The target was the terminase small subunit from Haemophilus parahaemolyticus.

Target sequence: MSEQGIRAQFAKAYAQKGIAKLALVEALGKERADKMNPHTLRARASELLNDYLTVVLIEQEKKAMRERGQPLPKYRRRTYRADLMAEKSQ

Starting binder sequence: SEEERRRAVARANRIHREIMRIRRAGVTTRAATERVVSLYTQLMEIAQAGGLPDVARAFARWRQGVIEAARAQ

This is the structural model for those sequences.
């Protein structure tokens, strides 16, 4: 699966789940995700979520979900405290 | 054109990475808040110019969250 395919799968899964780490696990598949260090997996998911093209794809999937009547999960808003508490992965 | 789109995406990605860098460091001063708000505004402009109003609105919501967090401090 190409990088572009992984981004697309991640965006779709994130729109549906609202949790970046879980979305990346789904996009990679369990076998590949299980081979990654948990901190690396979380960091990679954060990097994908912060990518402009990923945001474009997420918003497209949200629109499609709304059109088919699928409820959207609660997405966490970016805040100072959440960013400060971001796992102390200094 | 495709080249113009690629340049806009690259610029947007640099702006978004700068926002995340500032937020990881802590948006604890008025100057940091104003900088992040300005950067999100630039992302909104890029998205709008690219014909992506839903994306622009998503960045507007993120920007509003920063403003509200700063007012709560």
């Amino acid at each position: 699966m190409s990088e572009q395919g992984i981004r697309a799968q991640f965006a779709k899964a994130y729109a549906q789940k609202g949790i970046a780490k879980l979305a990346l696990v789904e996009a990679l598949g369990k076998e590949r995700a299980d081979k990654m260090n948990p901190h690396t997996l979380r960091a990679r998911a954060s990097e994908l979520l912060n990518d402009y093209l990923t945001v474009v794809l997420i918003e497209q999937e949200k629109k499609a979900m709304r059109e088919r009547g699928q409820p959207l999960p609660k997405y966490r808003r970016r805040t100072y405290r959440a960013d400060l508490m971001a796992e102390k992965s200094q | 054109s495709e080249e113009e789109r690629r340049r806009a995406v690259a610029r947007a990605n640099r702006i978004h990475r700068e926002i995340m860098r500032i937020r990881r460091a802590g948006v604890t001063t008025r100057a940091a808040t104003e900088r992040v708000v300005s950067l999100y505004t630039q992302l909104m402009e890029i998205a709008q110019a690219g014909g992506l109003p839903d994306v622009a609105r998503a960045f507007a919501r993120w920007r509003q969250g920063v403003i509200e967090a700063a007012r709560a401090q």

All structures and effects on binding described here were computed rather than measured.

In the first round, A12F/I46V was predicted to leave the binder holding the target far less tightly. Binder residues A12, in helix 1, and I46, in helix 2, had both rested against the target's Y52, and the variant had no reliable docked pose. The larger phenylalanine may have crowded the tyrosine, or the shorter valine may have withdrawn support from it. The starting design remained the template.

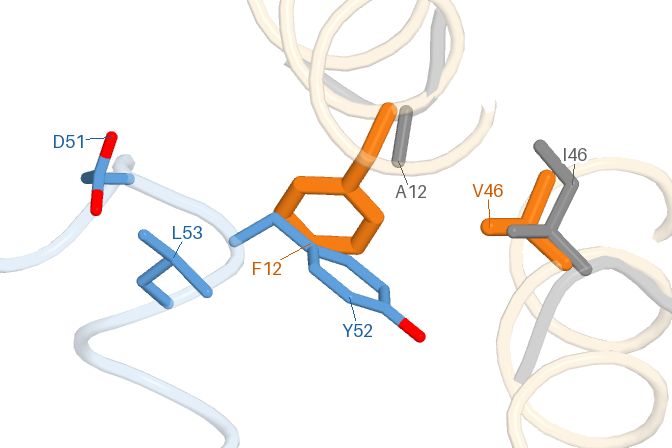
A12F/I46V near target D51, Y52 and L53, with old side chains in gray, new ones in orange and target residues in blue. Dashes in these pictures mark polar contacts in a single prediction; the discussion ignores those that don't recur across predictions.

The L52F/F59V change seemed to hurt predicted binding severely, and was discarded. The binder's loop residue L52 had only grazed target Y52 and V56, while its F59, in helix 3, had packed against target Y52 and V55. No convincing complex emerged. Removing an aromatic ring from this hydrophobic patch could have been costly, but so could the added bulk in the loop.

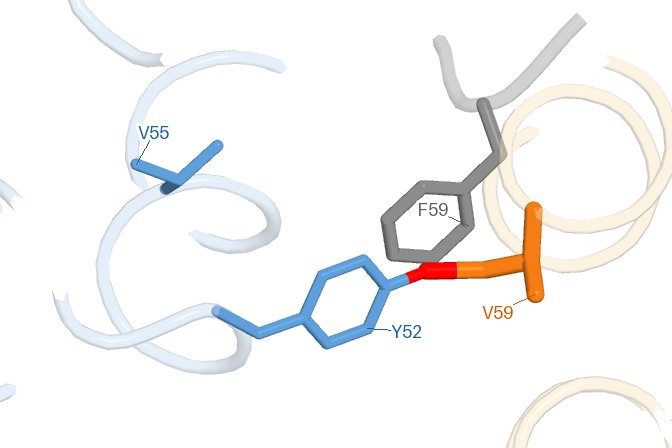
F59V beside target Y52 and V55.

For the A12L/V27Y variant, computed binding also deteriorated sharply. Binder A12 had lain against target Y52, and the loop residue V27 against target Y80, but the variant could not be placed with confidence. Both pairs that enlarged A12 had now fared badly, suggesting little room there, although neither tested that position alone.

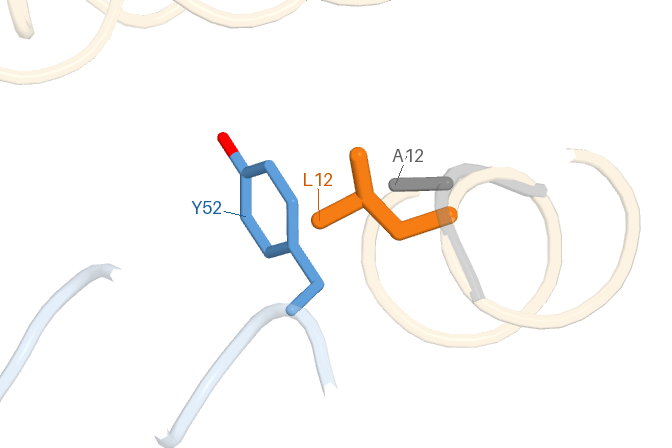
A12L beside target Y52.

A25P was predicted to make the binder grip more tightly, and the variant became the template. Neither alanine nor proline made a lasting target contact from this loop position, although binder H16 gained packing against target Y52. Proline restricts the backbone, so it may have steadied the turn after helix 1 and helped indirectly.

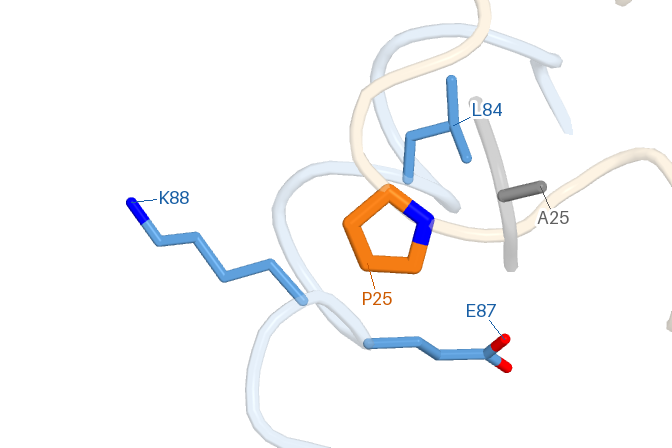
A25P with target L84, E87 and K88.

The V9F/V27L change appeared to hurt in the model, and was not kept. In helix 1, binder F9 packed against target Y52 and L53 just as valine had, so the larger ring found no new partner. In the loop, V27 had by now only brushed target L84, and leucine made no persistent contact. Either mutation could have carried the cost.

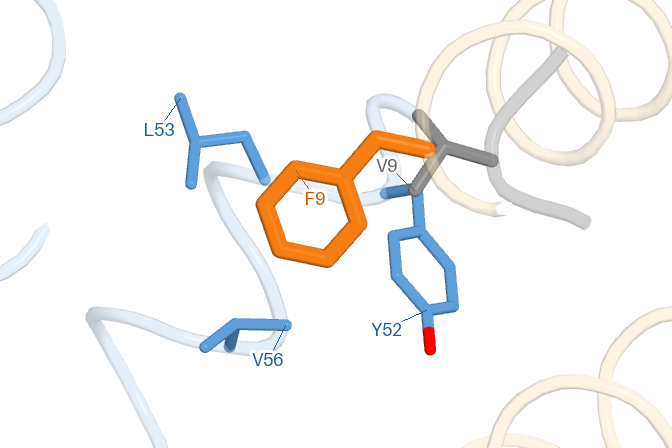
V9F with target Y52, L53 and V56.

For the M20F/V27S variant, predicted binding stayed about the same, and the template was retained. Binder M20, in helix 1, had packed against target S46 and N50, whereas phenylalanine lay against S46 and E47. Serine gave up the faint contact of V27 with target L84, and binder W62 lost its packing on target L49. Unless opposing effects cancelled, these peripheral positions had some latitude.

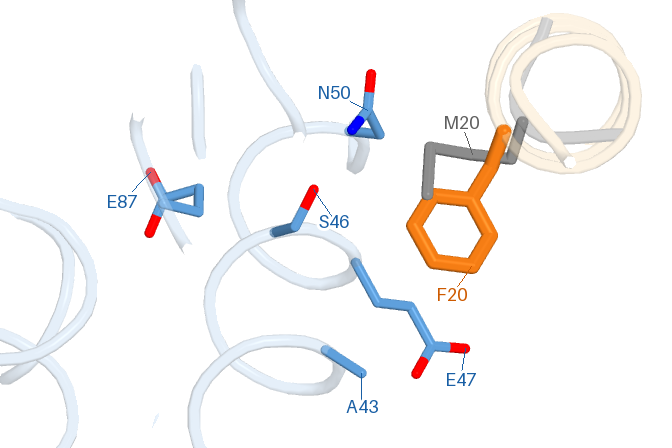
M20F with target S46, E47 and N50.

I46K probably left the binder much weaker, according to the prediction, and was dropped. The isoleucine had supplied a nonpolar surface for target Y52, and with lysine no dependable pose was found. A charge is expensive to bury, so lysine plausibly disturbed either the seat for the tyrosine or the packing of the binder's own helices.

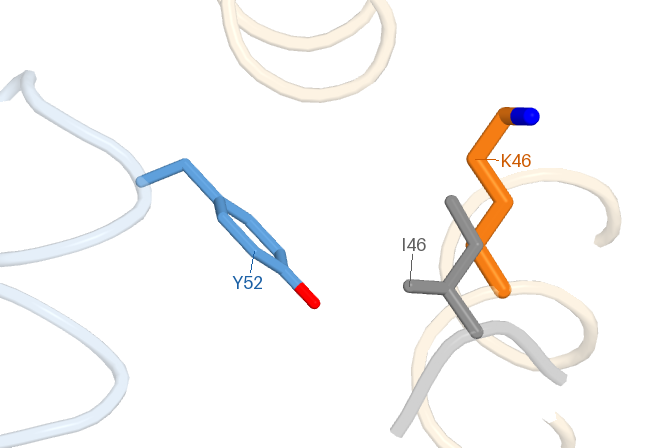
I46K beside target Y52.

The R23L change seemed to do little to modelled binding, and was not adopted in this round. Binder R23, late in helix 1, had formed a salt bridge with target D83 in the starting design, but in the template it only skimmed target N50, T79, Y80 and L84. Leucine packed against Y80 as the pose shifted. The positive charge thus appeared dispensable.

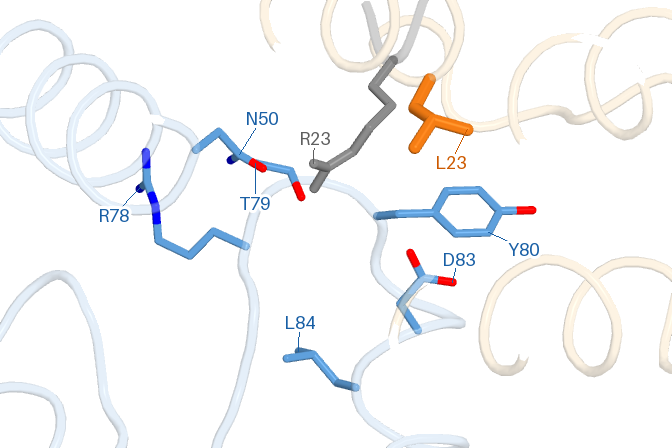
R23L with target N50, T79, Y80, D83 and L84.

For the V55A variant, binding was predicted to deteriorate, so valine stayed. From helix 3, binder V55 had packed against target V56 and E59, which alanine scarcely reached. The two lost methyl groups probably left a gap against the target's helix.

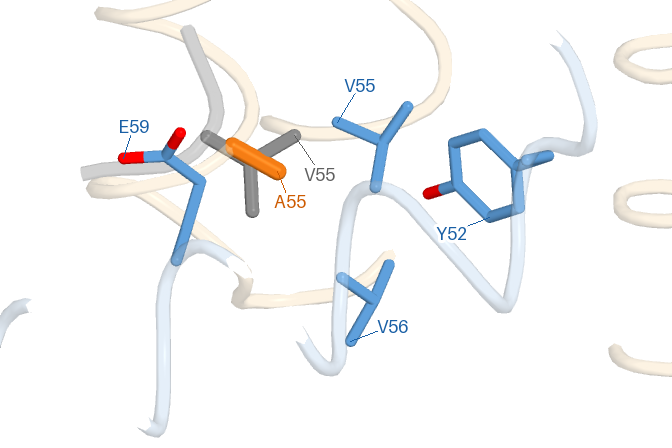
Binder V55A facing target Y52, V55, V56 and E59.

N13D/R61Q was expected to leave the binder about as tightly bound as the template, and was set aside. In helix 1, binder N13 had hydrogen-bonded to the backbone of target Y52; aspartate lost that bond and put a negative charge near target D51. In helix 3, glutamine removed the like-charge encounter of binder R61 with target K62.

The pose also shifted. Binder Y40 gained a hydrogen bond to target N50, binder V55 reached target Y52, and binder D54 came unfavorably close to target E59. Meanwhile, binder H16 lost its bond to the target's N50 backbone and its packing on Y52, and binder A58 left target E59. Gains and losses may have balanced.

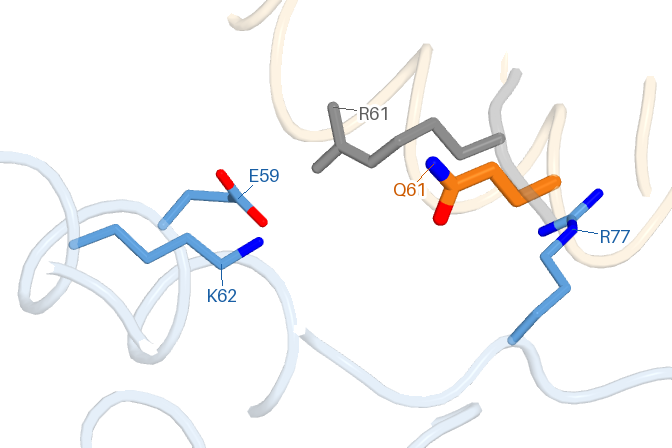
R61Q with target E59, K62 and R77.

The W62R change seemed to help predicted binding greatly, and was carried into the template. Tryptophan at this helix 3 position had packed against target L49. In a shifted pose, arginine hydrogen-bonded to the L49 backbone and lay against target R77. Its long, flexible side chain is well suited to reaching a backbone carbonyl, and that bond may have outweighed the repulsion between the neighboring arginines.

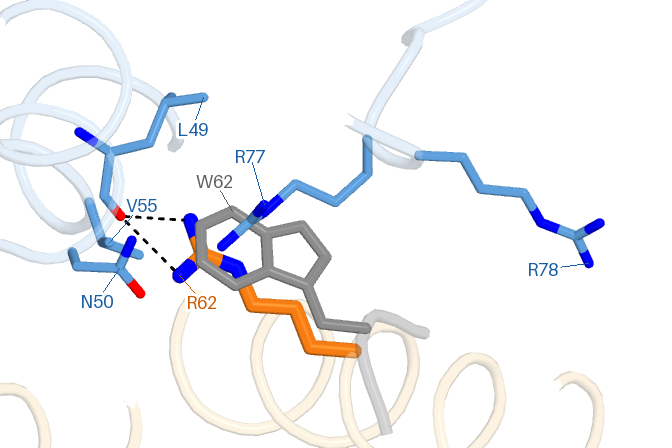
W62R with target L49, N50 and R77.

For the R62Y variant, modelled binding fell steeply, and arginine was retained. Tyrosine kept neither the bond to target L49 nor the packing against R77, and found no stable contact of its own. The pose moved, and binder H16 lost its hydrogen bond to the target's N50 backbone along with its packing on N50 and D51. Both aromatic residues had now trailed arginine here, consistent with a site that favored a flexible hydrogen-bond donor.

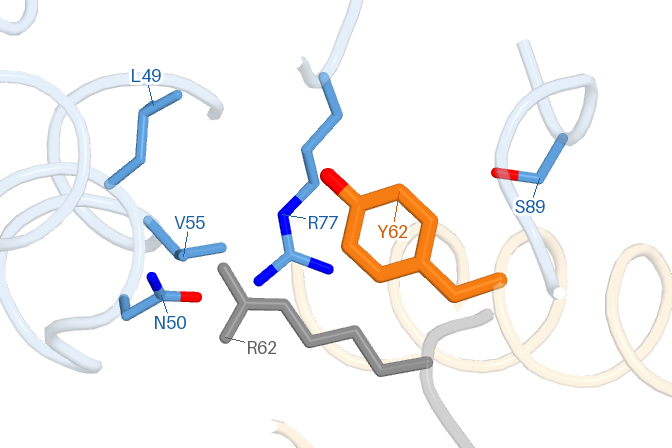
R62Y with target L49, N50 and R77.

V9F, on its own, was predicted to leave the binder far less tightly bound, and was rejected. Phenylalanine again packed against target Y52 and L53, and binder R62 even gained a hydrogen bond to target N50, so the contacts did not explain the loss. The ring may simply have fitted less well than valine, which would also agree with the V9F/V27L result.

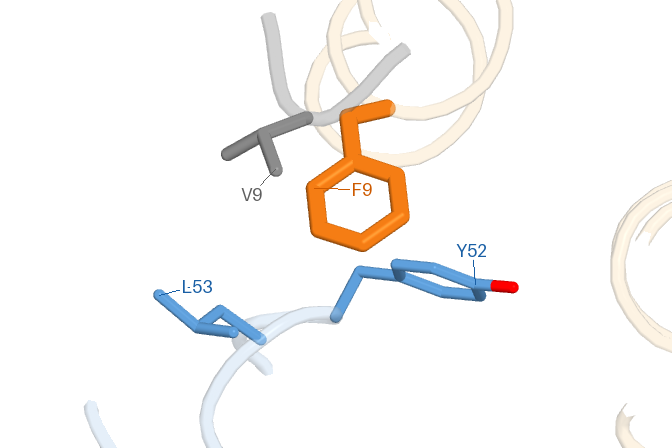
V9F beside target Y52 and L53.

The Q64R change appeared to make no real difference to computed binding, and was not taken up. Neither side chain at this helix 3 position engaged the target consistently, so the added charge had no evident partner.

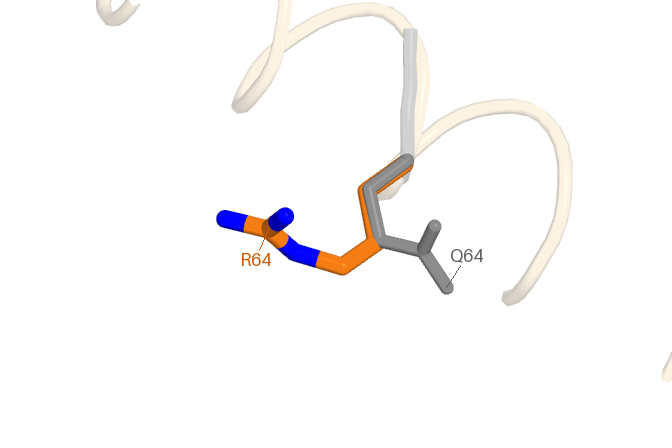
Q64R, with no target residue close enough to be drawn.

For the E68Q variant, predicted binding likewise persisted essentially unchanged, and the template stood. Binder E68, in helix 3, had formed a salt bridge with target R77 in the starting design, but no longer had a regular contact. Glutamine made none either, so neutralizing the charge presumably sacrificed little.

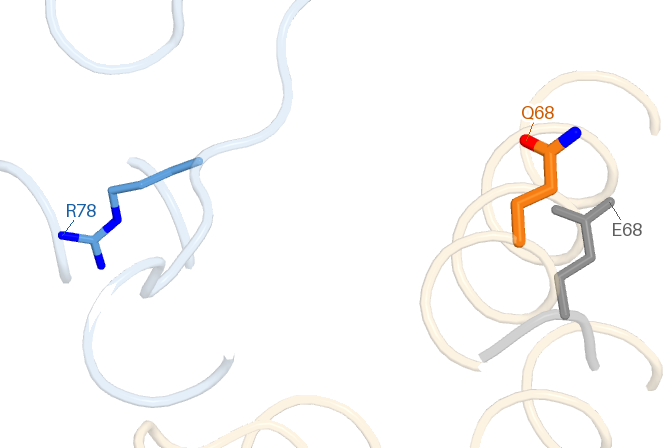
E68Q near target R78.

R61N probably left the binder just as tightly bound in the model, and was passed over. In this template, binder R61 formed a salt bridge with target E59 while sitting near the positive target K62. Asparagine gave up both interactions, and the attraction and repulsion may have roughly cancelled.

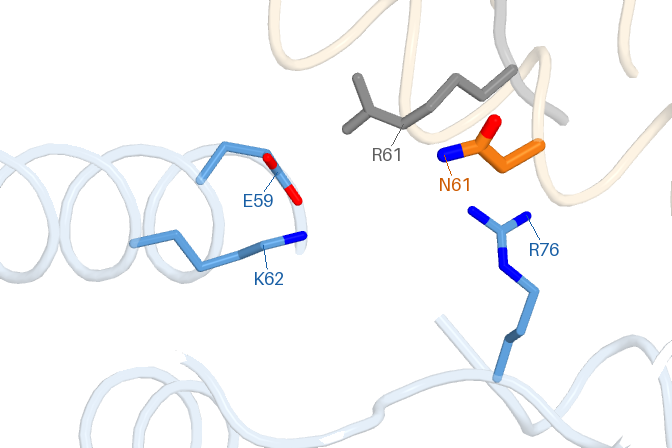
R61N with target E59, K62 and R76.

The H16L/R23L change seemed to help predicted binding, and both mutations were kept. In helix 1, binder H16 had hydrogen-bonded to the backbone of target N50 and packed against N50 and D51. Leucine surrendered the bond but extended the packing to target Y52. Binder V55 also gained contact with that tyrosine, while binder I46 lost it. At binder position 23, leucine only grazed target Y80, as arginine had. Since R23L had been neutral in an earlier template, better nonpolar packing by L16 was the likelier explanation, but H16L was never tested alone.

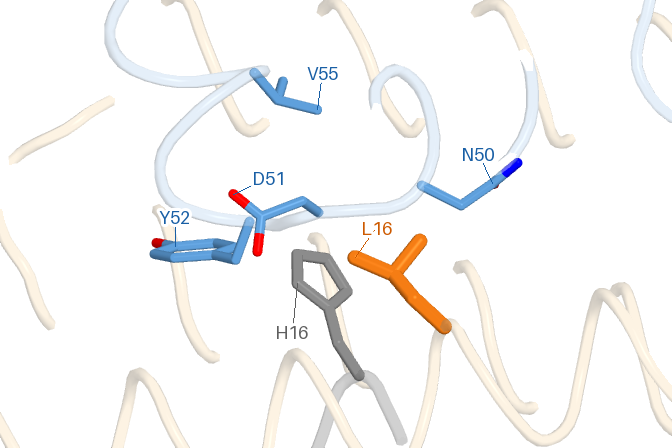
H16L with target N50, D51, Y52 and V55.

This variant was the best design overall. It carried H16L/R23L/A25P/W62R, had a confidently modelled interface, and was predicted to bind far better than the starting design.

Final binder sequence: SEEERRRAVARANRILREIMRILRPGVTTRAATERVVSLYTQLMEIAQAGGLPDVARAFARRRQGVIEAARAQ

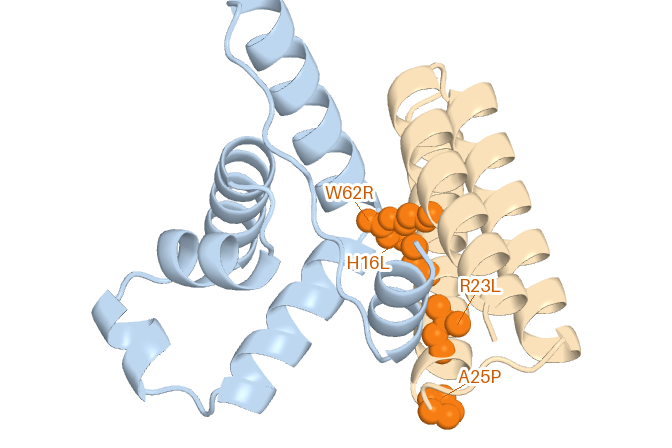
The final complex, with the target in pale blue, the binder in pale orange and side chains that differ from the start as orange spheres.

Taken together, the predictions favored a close-fitting, largely nonpolar seat for target Y52, formed by binder V9, A12, L16, V55 and F59, with N13 bonding to the tyrosine's backbone. Binder position 9 preferred valine to an aromatic ring, and position 55 needed more bulk than alanine to reach target V56 and E59. Small A12, aromatic F59 and leucine at position 16 were supported only by paired mutations. Beside this patch, the models favored arginine at binder position 62, donating hydrogen bonds to target N50 and the L49 backbone, and proline in the loop at position 25. Charges at binder positions 23, 61, 64 and 68 mattered little. The predictions argued against lysine at binder position 46, aromatic residues at 9 or 62, and, less certainly, added bulk at 12.